# Substitutions in a nanobody against a phage gp6-like connector protein

The target is a phage gp6-like head-tail connector protein from Eubacteriales.

Target sequence: MRTIKELEDLLDWTNNEEYQDLMRRKRIYLSAPDIDTYTELQALALAIYSDAKFAFSCNDITLEELHSVQEHILSGLWRYHE

Starting nanobody, numbered sequentially along the chain: QVKLQESGGGLVQPGESLTLSCAVSVRISDLLLVGWYRQAPGKQREMVASIAPRGFTVYLDSVKGRFTVSRDNTKNTVKLQMNSLKPEDTAIYYCNALKRVRGDVSFYWGQGTQVTVSS

A model of the two together, with the target as the first chain:
């Protein structure tokens, strides 16, 4: 089972501007939630996650690794908190 | 600039079906994600269904099994098939698209189409 850092490298997310923007903005959002930021972050997170689902369909990552990535990206974004 | 044009909204009775269409001014394969959102009066906007370029979909739990999002890359349209409609589905439905533009992500919204499900 590869770590999140190893999976980021495999998926080329270290150099992916959308992924880096998501993770930065998500941290800010979680400290001060609002519906417009949530809408943008959820959509961006789903777009990023779809690349991991594609890697899984190509057997590049395991199902356990896909679930690890899903939690890493989408925790706190499945529904708006307020 | 990405332009989105929704159509297919209307007034229907519970249990009936509607098909919403979103015409997209660019190739759908150039987009990061296309989605349908809805907002009812006095409620917060919520994601209903989204589709990625490679066909992966995600749905709001309350519409799973009733709604289907699909795309036609040759017609540059994204559709939302809404079956077994309920009064709680009454809302303005918006098409949304995400596109990477010069190292940033831009969000584009349509003007919305009204769906009303009345008893």
């Amino acid at each position: 089972m590869r770590t999140i850092k190893e999976l980021e490298d495999l998926l080329d997310w270290t150099n992916n501007e959308e992924y880096q923007d998501l993770m930065r903005r998500k941290r800010i959002y979680l400290s001060a939630p609002d519906i417009d930021t949530y809408t943008e972050l959820q959509a961006l997170a789903l777009a990023i996650y779809s690349d991991a689902k594609f890697a899984f369909s190509c057997n590049d990552i395991t199902l356990e690794e896909l679930h690890s990535v899903q939690e890493h990206i989408l925790s706190g974004l499945w529904r708006y908190h307020e | 600039q990405v332009k989105l044009q929704e159509s297919g909204g209307g007034l229907v009775q519970p249990g009936e079906s509607l098909t919403l269409s979103c015409a997209v001014s660019v190739r759908i394969s150039d987009l990061l994600l296309v989605g349908w959102y809805r907002q009812a009066p006095g409620k917060q906007r919520e994601m209903v269904a989204s589709i990625a370029p490679r066909g992966f979909t995600v749905y709001l739990d309350s519409v799973k099994g009733r709604f289907t999002v699909s795309r036609d890359n040759t017609k540059n349209t994204v559709k939302l098939q809404m079956n077994s409609l309920k009064p709680e589905d009454t809302a303005i439905y918006y098409c949304n698209a995400l596109k990477r533009v010069r190292g940033d992500v831009s969000f584009y919204w349509g003007q919305g189409t009204q769906v009303t499900v009345s008893s």

All structures and outcomes here come from computational prediction rather than measurement, so real binding may differ.

## Trial 1: V58F/R102S

This pair is predicted to be beneficial and becomes the working design. In the binder's CDR2, V58 touches only target L46, whereas F58 also reaches Y49, S50 and K53. CDR3 position 102 has no stable contact either way, though nearby D104 gains a salt bridge to target R25. The ring's wider coverage is a plausible cause, but this trial cannot separate the substitutions.

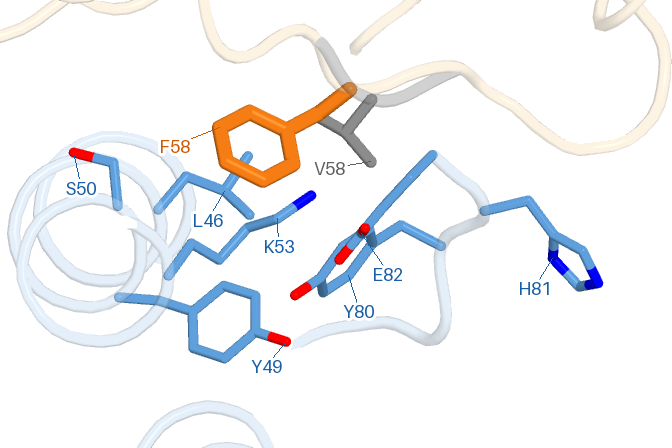
V58F near target L46, Y49, S50 and K53, with the old side chain gray, the new one orange and target residues blue. These views use one predicted model apiece and draw its polar contacts as dashes; some don't hold up in repeat predictions, and the text doesn't count them.

## Trial 2: L32F/F56L

The variant scores far below the working design and is dropped. Beforehand, L32 in CDR1 grazes target E18 and A47, while F56 in CDR2 rests against target K53 and F54. Afterwards, the model cannot place the binder reliably, leaving no contacts from which to assign blame.

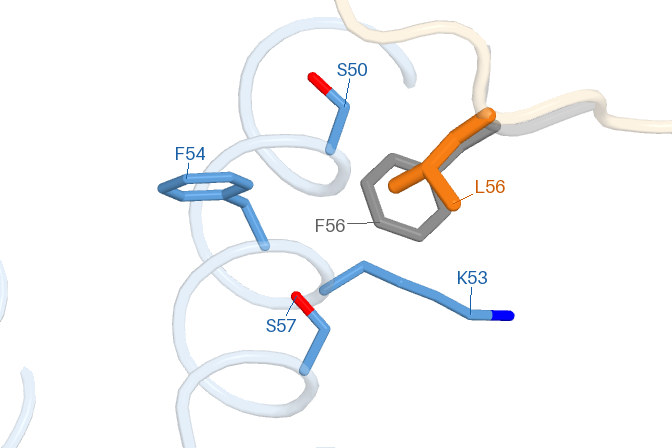
F56L beside target S50, K53, F54 and S57.

## Trial 3: F58S/R100N

The model rates this variant less likely to bind, so it is discarded. Serine at 58 only brushes target L46 and K53. In CDR3, R100 has salt bridges to target E17 and E18, which neutral asparagine replaces with a hydrogen bond to E18. Lost packing and lost charge pairing could each contribute.

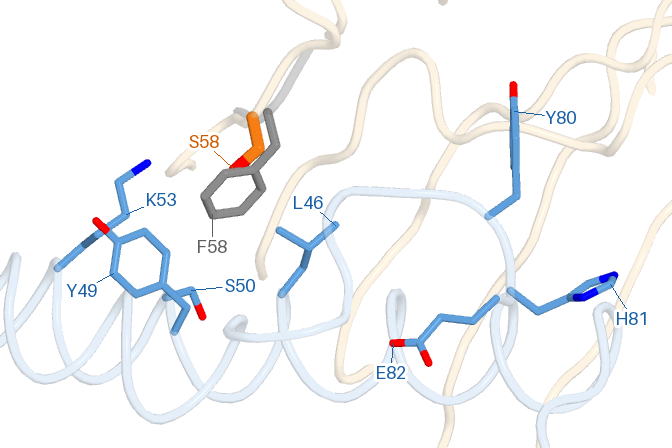
F58S with target L46, Y49, S50 and K53.

## Trial 4: F58M/F107Y

These substitutions are predicted to be deleterious and are not kept. Methionine at 58 retains only the contact with target L46. Tyrosine at CDR3 position 107 lies against target E40, as phenylalanine does, and adds a hydrogen bond to its backbone. That bond may be too little to offset the reduced packing at 58.

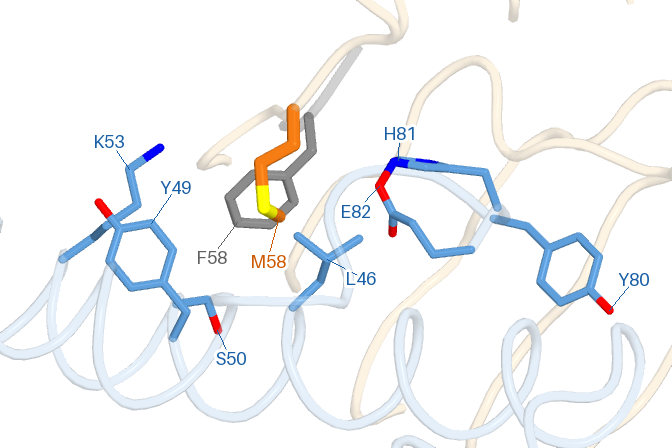
F58M near target L46, Y49, S50 and K53.

## Trial 5: T57R

T57R scores below the working design and is set aside. Neither side chain at this CDR2 position holds a contact with the target, and framework Y37 even gains a hydrogen bond to the backbone of target T39. The contacts do not explain the decline.

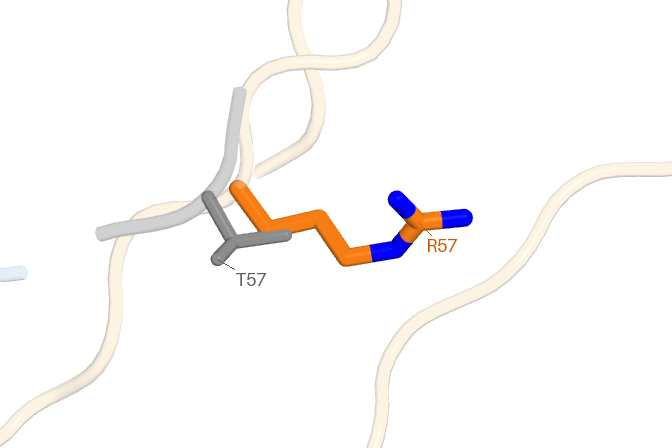
T57R, with no target residue close enough to be drawn.

## Trial 6: L32R/V105I

By the model, this variant is more likely to bind, and it becomes the working design. Where L32 makes only glancing contact, R32 packs against target E18 and A47, forms salt bridges with E18 and D51, and hydrogen-bonds to the A47 backbone. A long, positive side chain seems well suited to spanning these acidic residues.

In CDR3, I105 keeps valine's contact with target L44 and adds E18, while D104 loses its bridge to target R25. Either substitution, or both, may supply the gain.

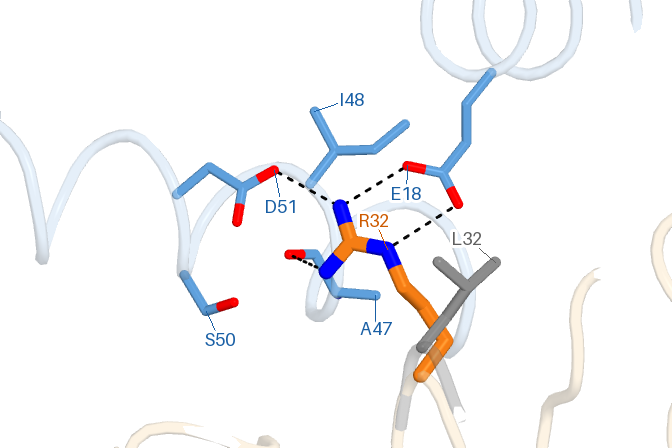
L32R among target E18, A47, I48, S50 and D51.

## Trial 7: F58V

Restoring valine is predicted to be deleterious, so F58 stays. V58 touches target L46 and Y80 but gives up Y49, S50 and K53. This lone substitution shows that phenylalanine is favored here, probably because its broad ring covers a stretch of helix that valine cannot.

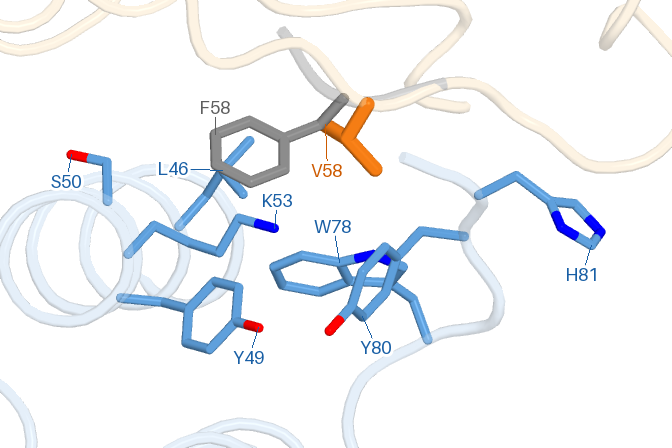
F58V with target L46, Y49, S50, K53 and Y80.

## Trial 8: L33V/F107V

The pair scores below the working design and is rejected. In CDR1, V33 keeps leucine's contact with target A43 and adds A47, while V107 still meets target E40. Elsewhere, some contacts form, but R32 loses its hydrogen bond to A47 and F58 loses target S50. The smaller side chains may let the binder settle less favorably.

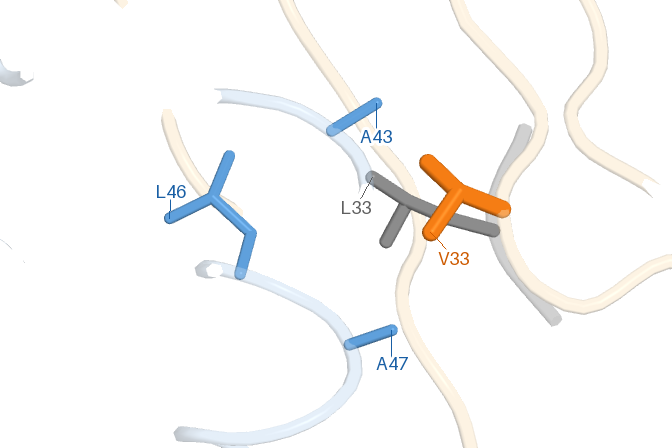
L33V beside target A43, L46 and A47.

## Trial 9: G103L

The predicted effect is neutral, and G103 is retained. Leucine turns a faint CDR3 contact with target E17 into packing, and binder D61 and K64 pick up target H81 and E82. Additional contacts need not improve a prediction, and a hydrocarbon side chain may have little to offer a glutamate.

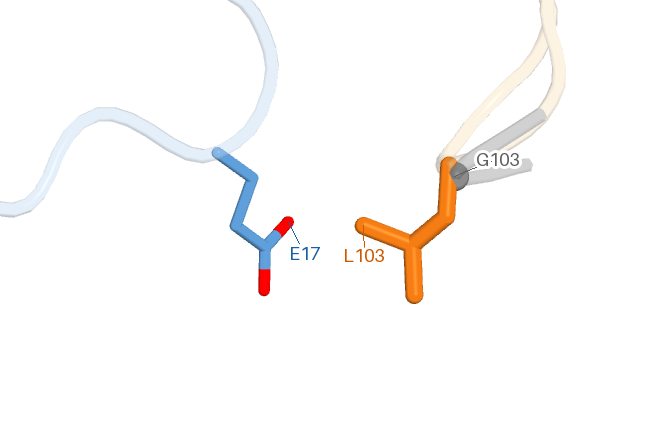
G103L next to target E17.

## Trial 10: Y59F

Y59F scores about level with the working design and is not adopted. Y59 in CDR2 just skims target W78, and phenylalanine has no lasting contact. The hydroxyl appears to matter little at this edge of the interface.

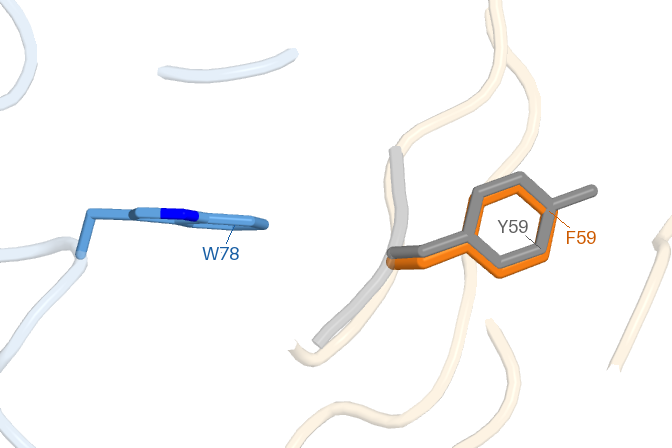
Y59F near target W78.

## Trial 11: I105W/F107Y

This combination is predicted to be neutral, leaving the working design unchanged. W105 preserves the packing against target E18 and L44 and adds a hydrogen bond to D21. Y107 again bonds to the target's E40 backbone. There seems to be room for both, but the new bonds may merely replace ones these polar groups would make with water.

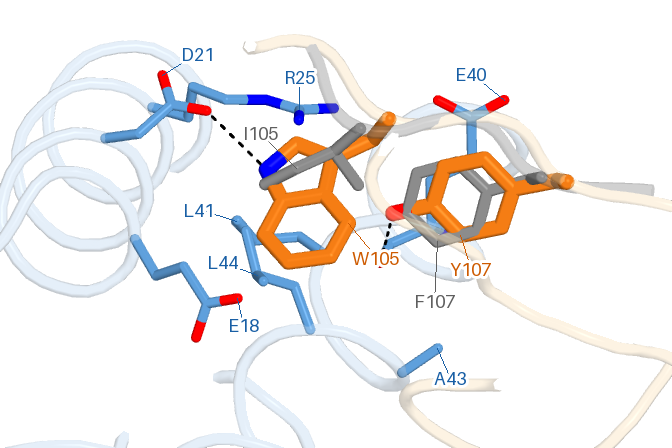
I105W/F107Y with target E18, D21, E40 and L44.

## Trial 12: R32K

Lysine leaves the binder less likely to bind, by the model, so R32 remains. K32 keeps the packing and salt bridge with target E18 but loses both D51 and A47. Charge alone is apparently insufficient: arginine's longer reach and branched guanidinium group probably let it engage several partners at once.

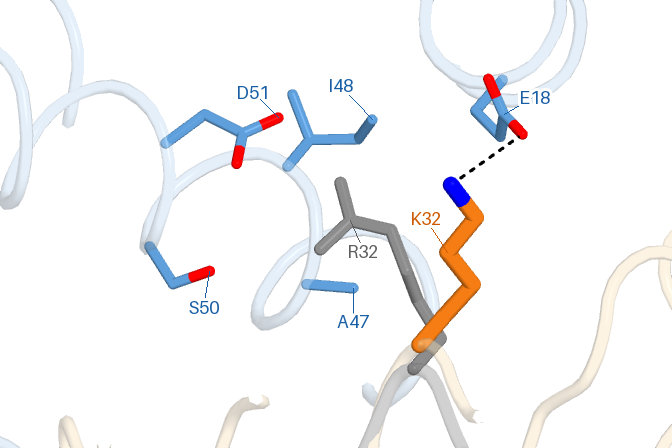
R32K with target E18, A47 and D51.

## Trial 13: A52Y

This substitution is predicted to be strongly deleterious and is dropped. A52 in CDR2 scarcely meets target S50, whereas tyrosine presses against L46, A47 and S50. Meanwhile, binder R54 loses its salt bridge to target D51. The ring may crowd a tight space and disturb the loop.

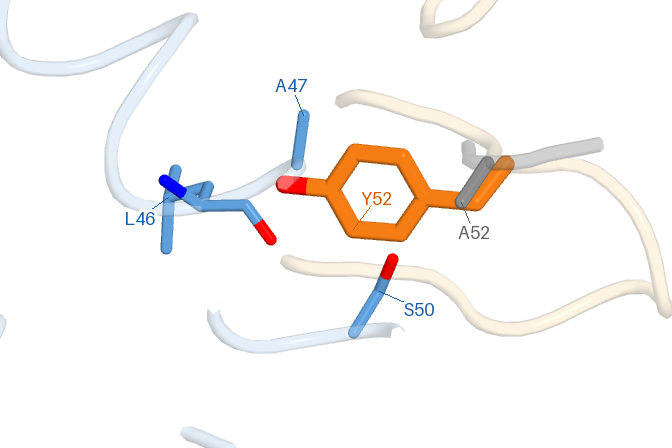
A52Y against target L46, A47 and S50.

## Trial 14: R54F/F107V

The variant falls below the working design and is discarded. Binder R54 in CDR2 both lies against target F54 and pairs with D51. Phenylalanine keeps the packing but cannot form the salt bridge. V107 still touches target E40, though neighboring L98 exchanges target L44 for A43. The lost bridge, the smaller residue at 107 or both could be responsible.

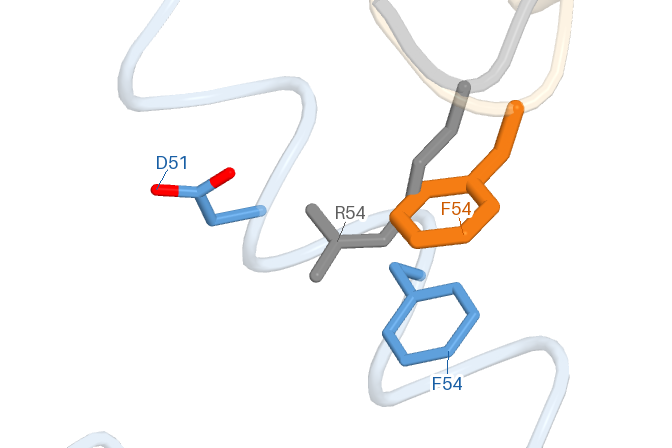
Binder R54F beside target D51 and F54.

## Trial 15: S50R/R100E

By the model, this variant is much less likely to bind, and it is rejected. No trustworthy bound arrangement emerges, so any explanation rests on the working design. There, binder S50 in CDR2 lightly touches target L46, and arginine might not fit. R100 pairs with target E17 and rests on E18, both of which would be expected to repel a glutamate.

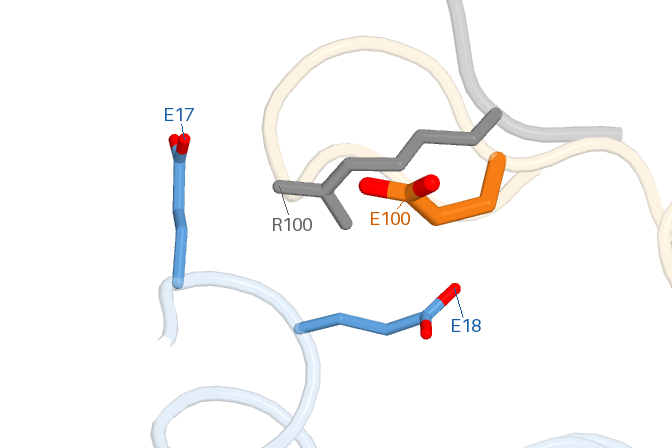
R100E near target E17 and E18, with the variant laid onto the earlier design's pose.

## Trial 16: F58L/F107N

The pair scores far below the working design and is not kept. L58 holds target L46 and Y49 but loses S50 and K53, while N107 still contacts target E40. Framework Y37 and Q44 also lose target T39 and I35, respectively. Removing both rings may loosen the fit across the interface.

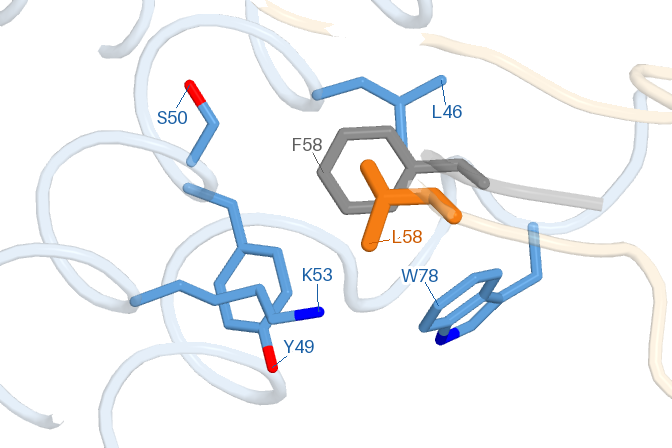
F58L with target L46, Y49, S50 and K53.

## Trial 17: F56S

F56S is predicted to be beneficial and enters the working design. Binder F56 lies against target S50, K53 and F54, whereas serine only brushes S50 and K53. Elsewhere, framework R45 gains a hydrogen bond to target T39. Shedding bulk may let the binder seat better, although the local contacts do not explain the gain.

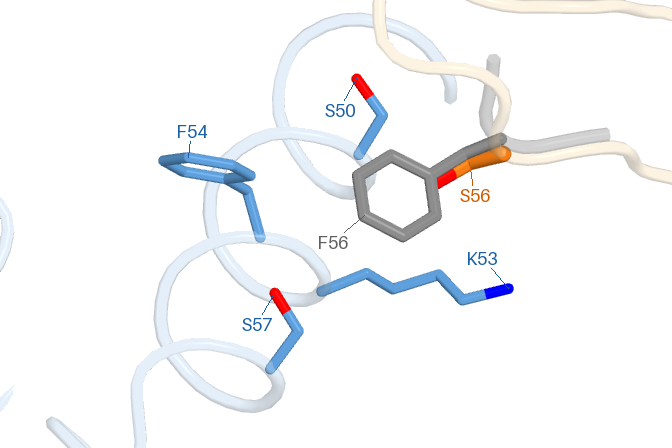
F56S beside target S50, K53 and F54.

## Trial 18: R32S/R54H

The model predicts a strongly deleterious effect, and both arginines stay. S32 loses the salt bridges to target E18 and D51 and the hydrogen bond to A47. H54 still touches target F54 but no longer pairs with D51. Binder R45 also loses its bonds to target D36 and T39. Leaving D51 without either positive partner probably contributes.

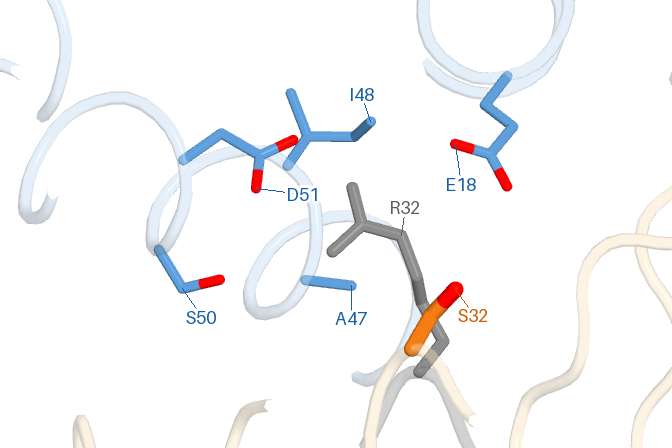
R32S with target E18, A47 and D51.

## What this target wants from a binder

The best design carries L32R/F56S/V58F/R102S/V105I. It scores far above the starting nanobody, and its interface is predicted with confidence.

Final sequence: QVKLQESGGGLVQPGESLTLSCAVSVRISDLRLVGWYRQAPGKQREMVASIAPRGSTFYLDSVKGRFTVSRDNTKNTVKLQMNSLKPEDTAIYYCNALKRVSGDISFYWGQGTQVTVSS

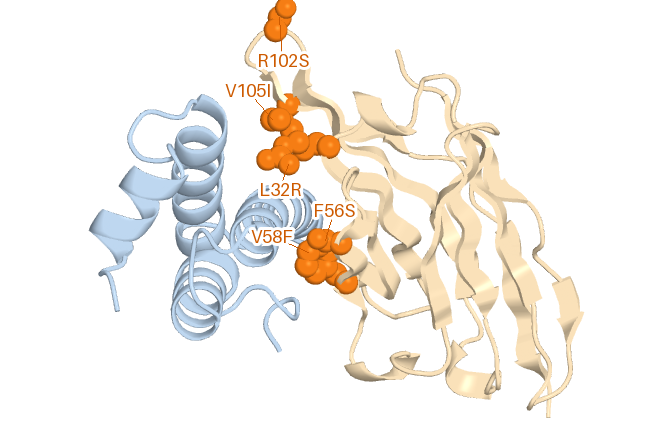
The final complex, with the target pale blue, the binder pale orange and side chains that differ from the start as orange spheres.

The predictions favor arginines facing the target's acidic residues. Binder R32 bridges E18 and D51, where even lysine falls short. R54 also pairs with D51, and R100 with E17 and E18, although those two positions were changed only alongside others.

They also favor phenylalanine at binder position 58, spread across target L46, Y49, S50 and K53. Hydrophobic side chains supply further packing: L33 on target A43, L98 on L44, I105 on E18 and L44, and F107 on E40. Tryptophan at 105 and tyrosine at 107 are tolerated together. In the framework, Y37 and W109 rest on target T39, Q44 meets I35 and Y80, and R45 pairs with D36, though none was varied.

Small residues are preferred at binder positions 52 and 56, where alanine outscores tyrosine and serine outscores phenylalanine. The predictions argue against removing the interface arginines, shrinking F58, crowding position 52 or placing arginine at 57, and they give no reason to add contacts for their own sake.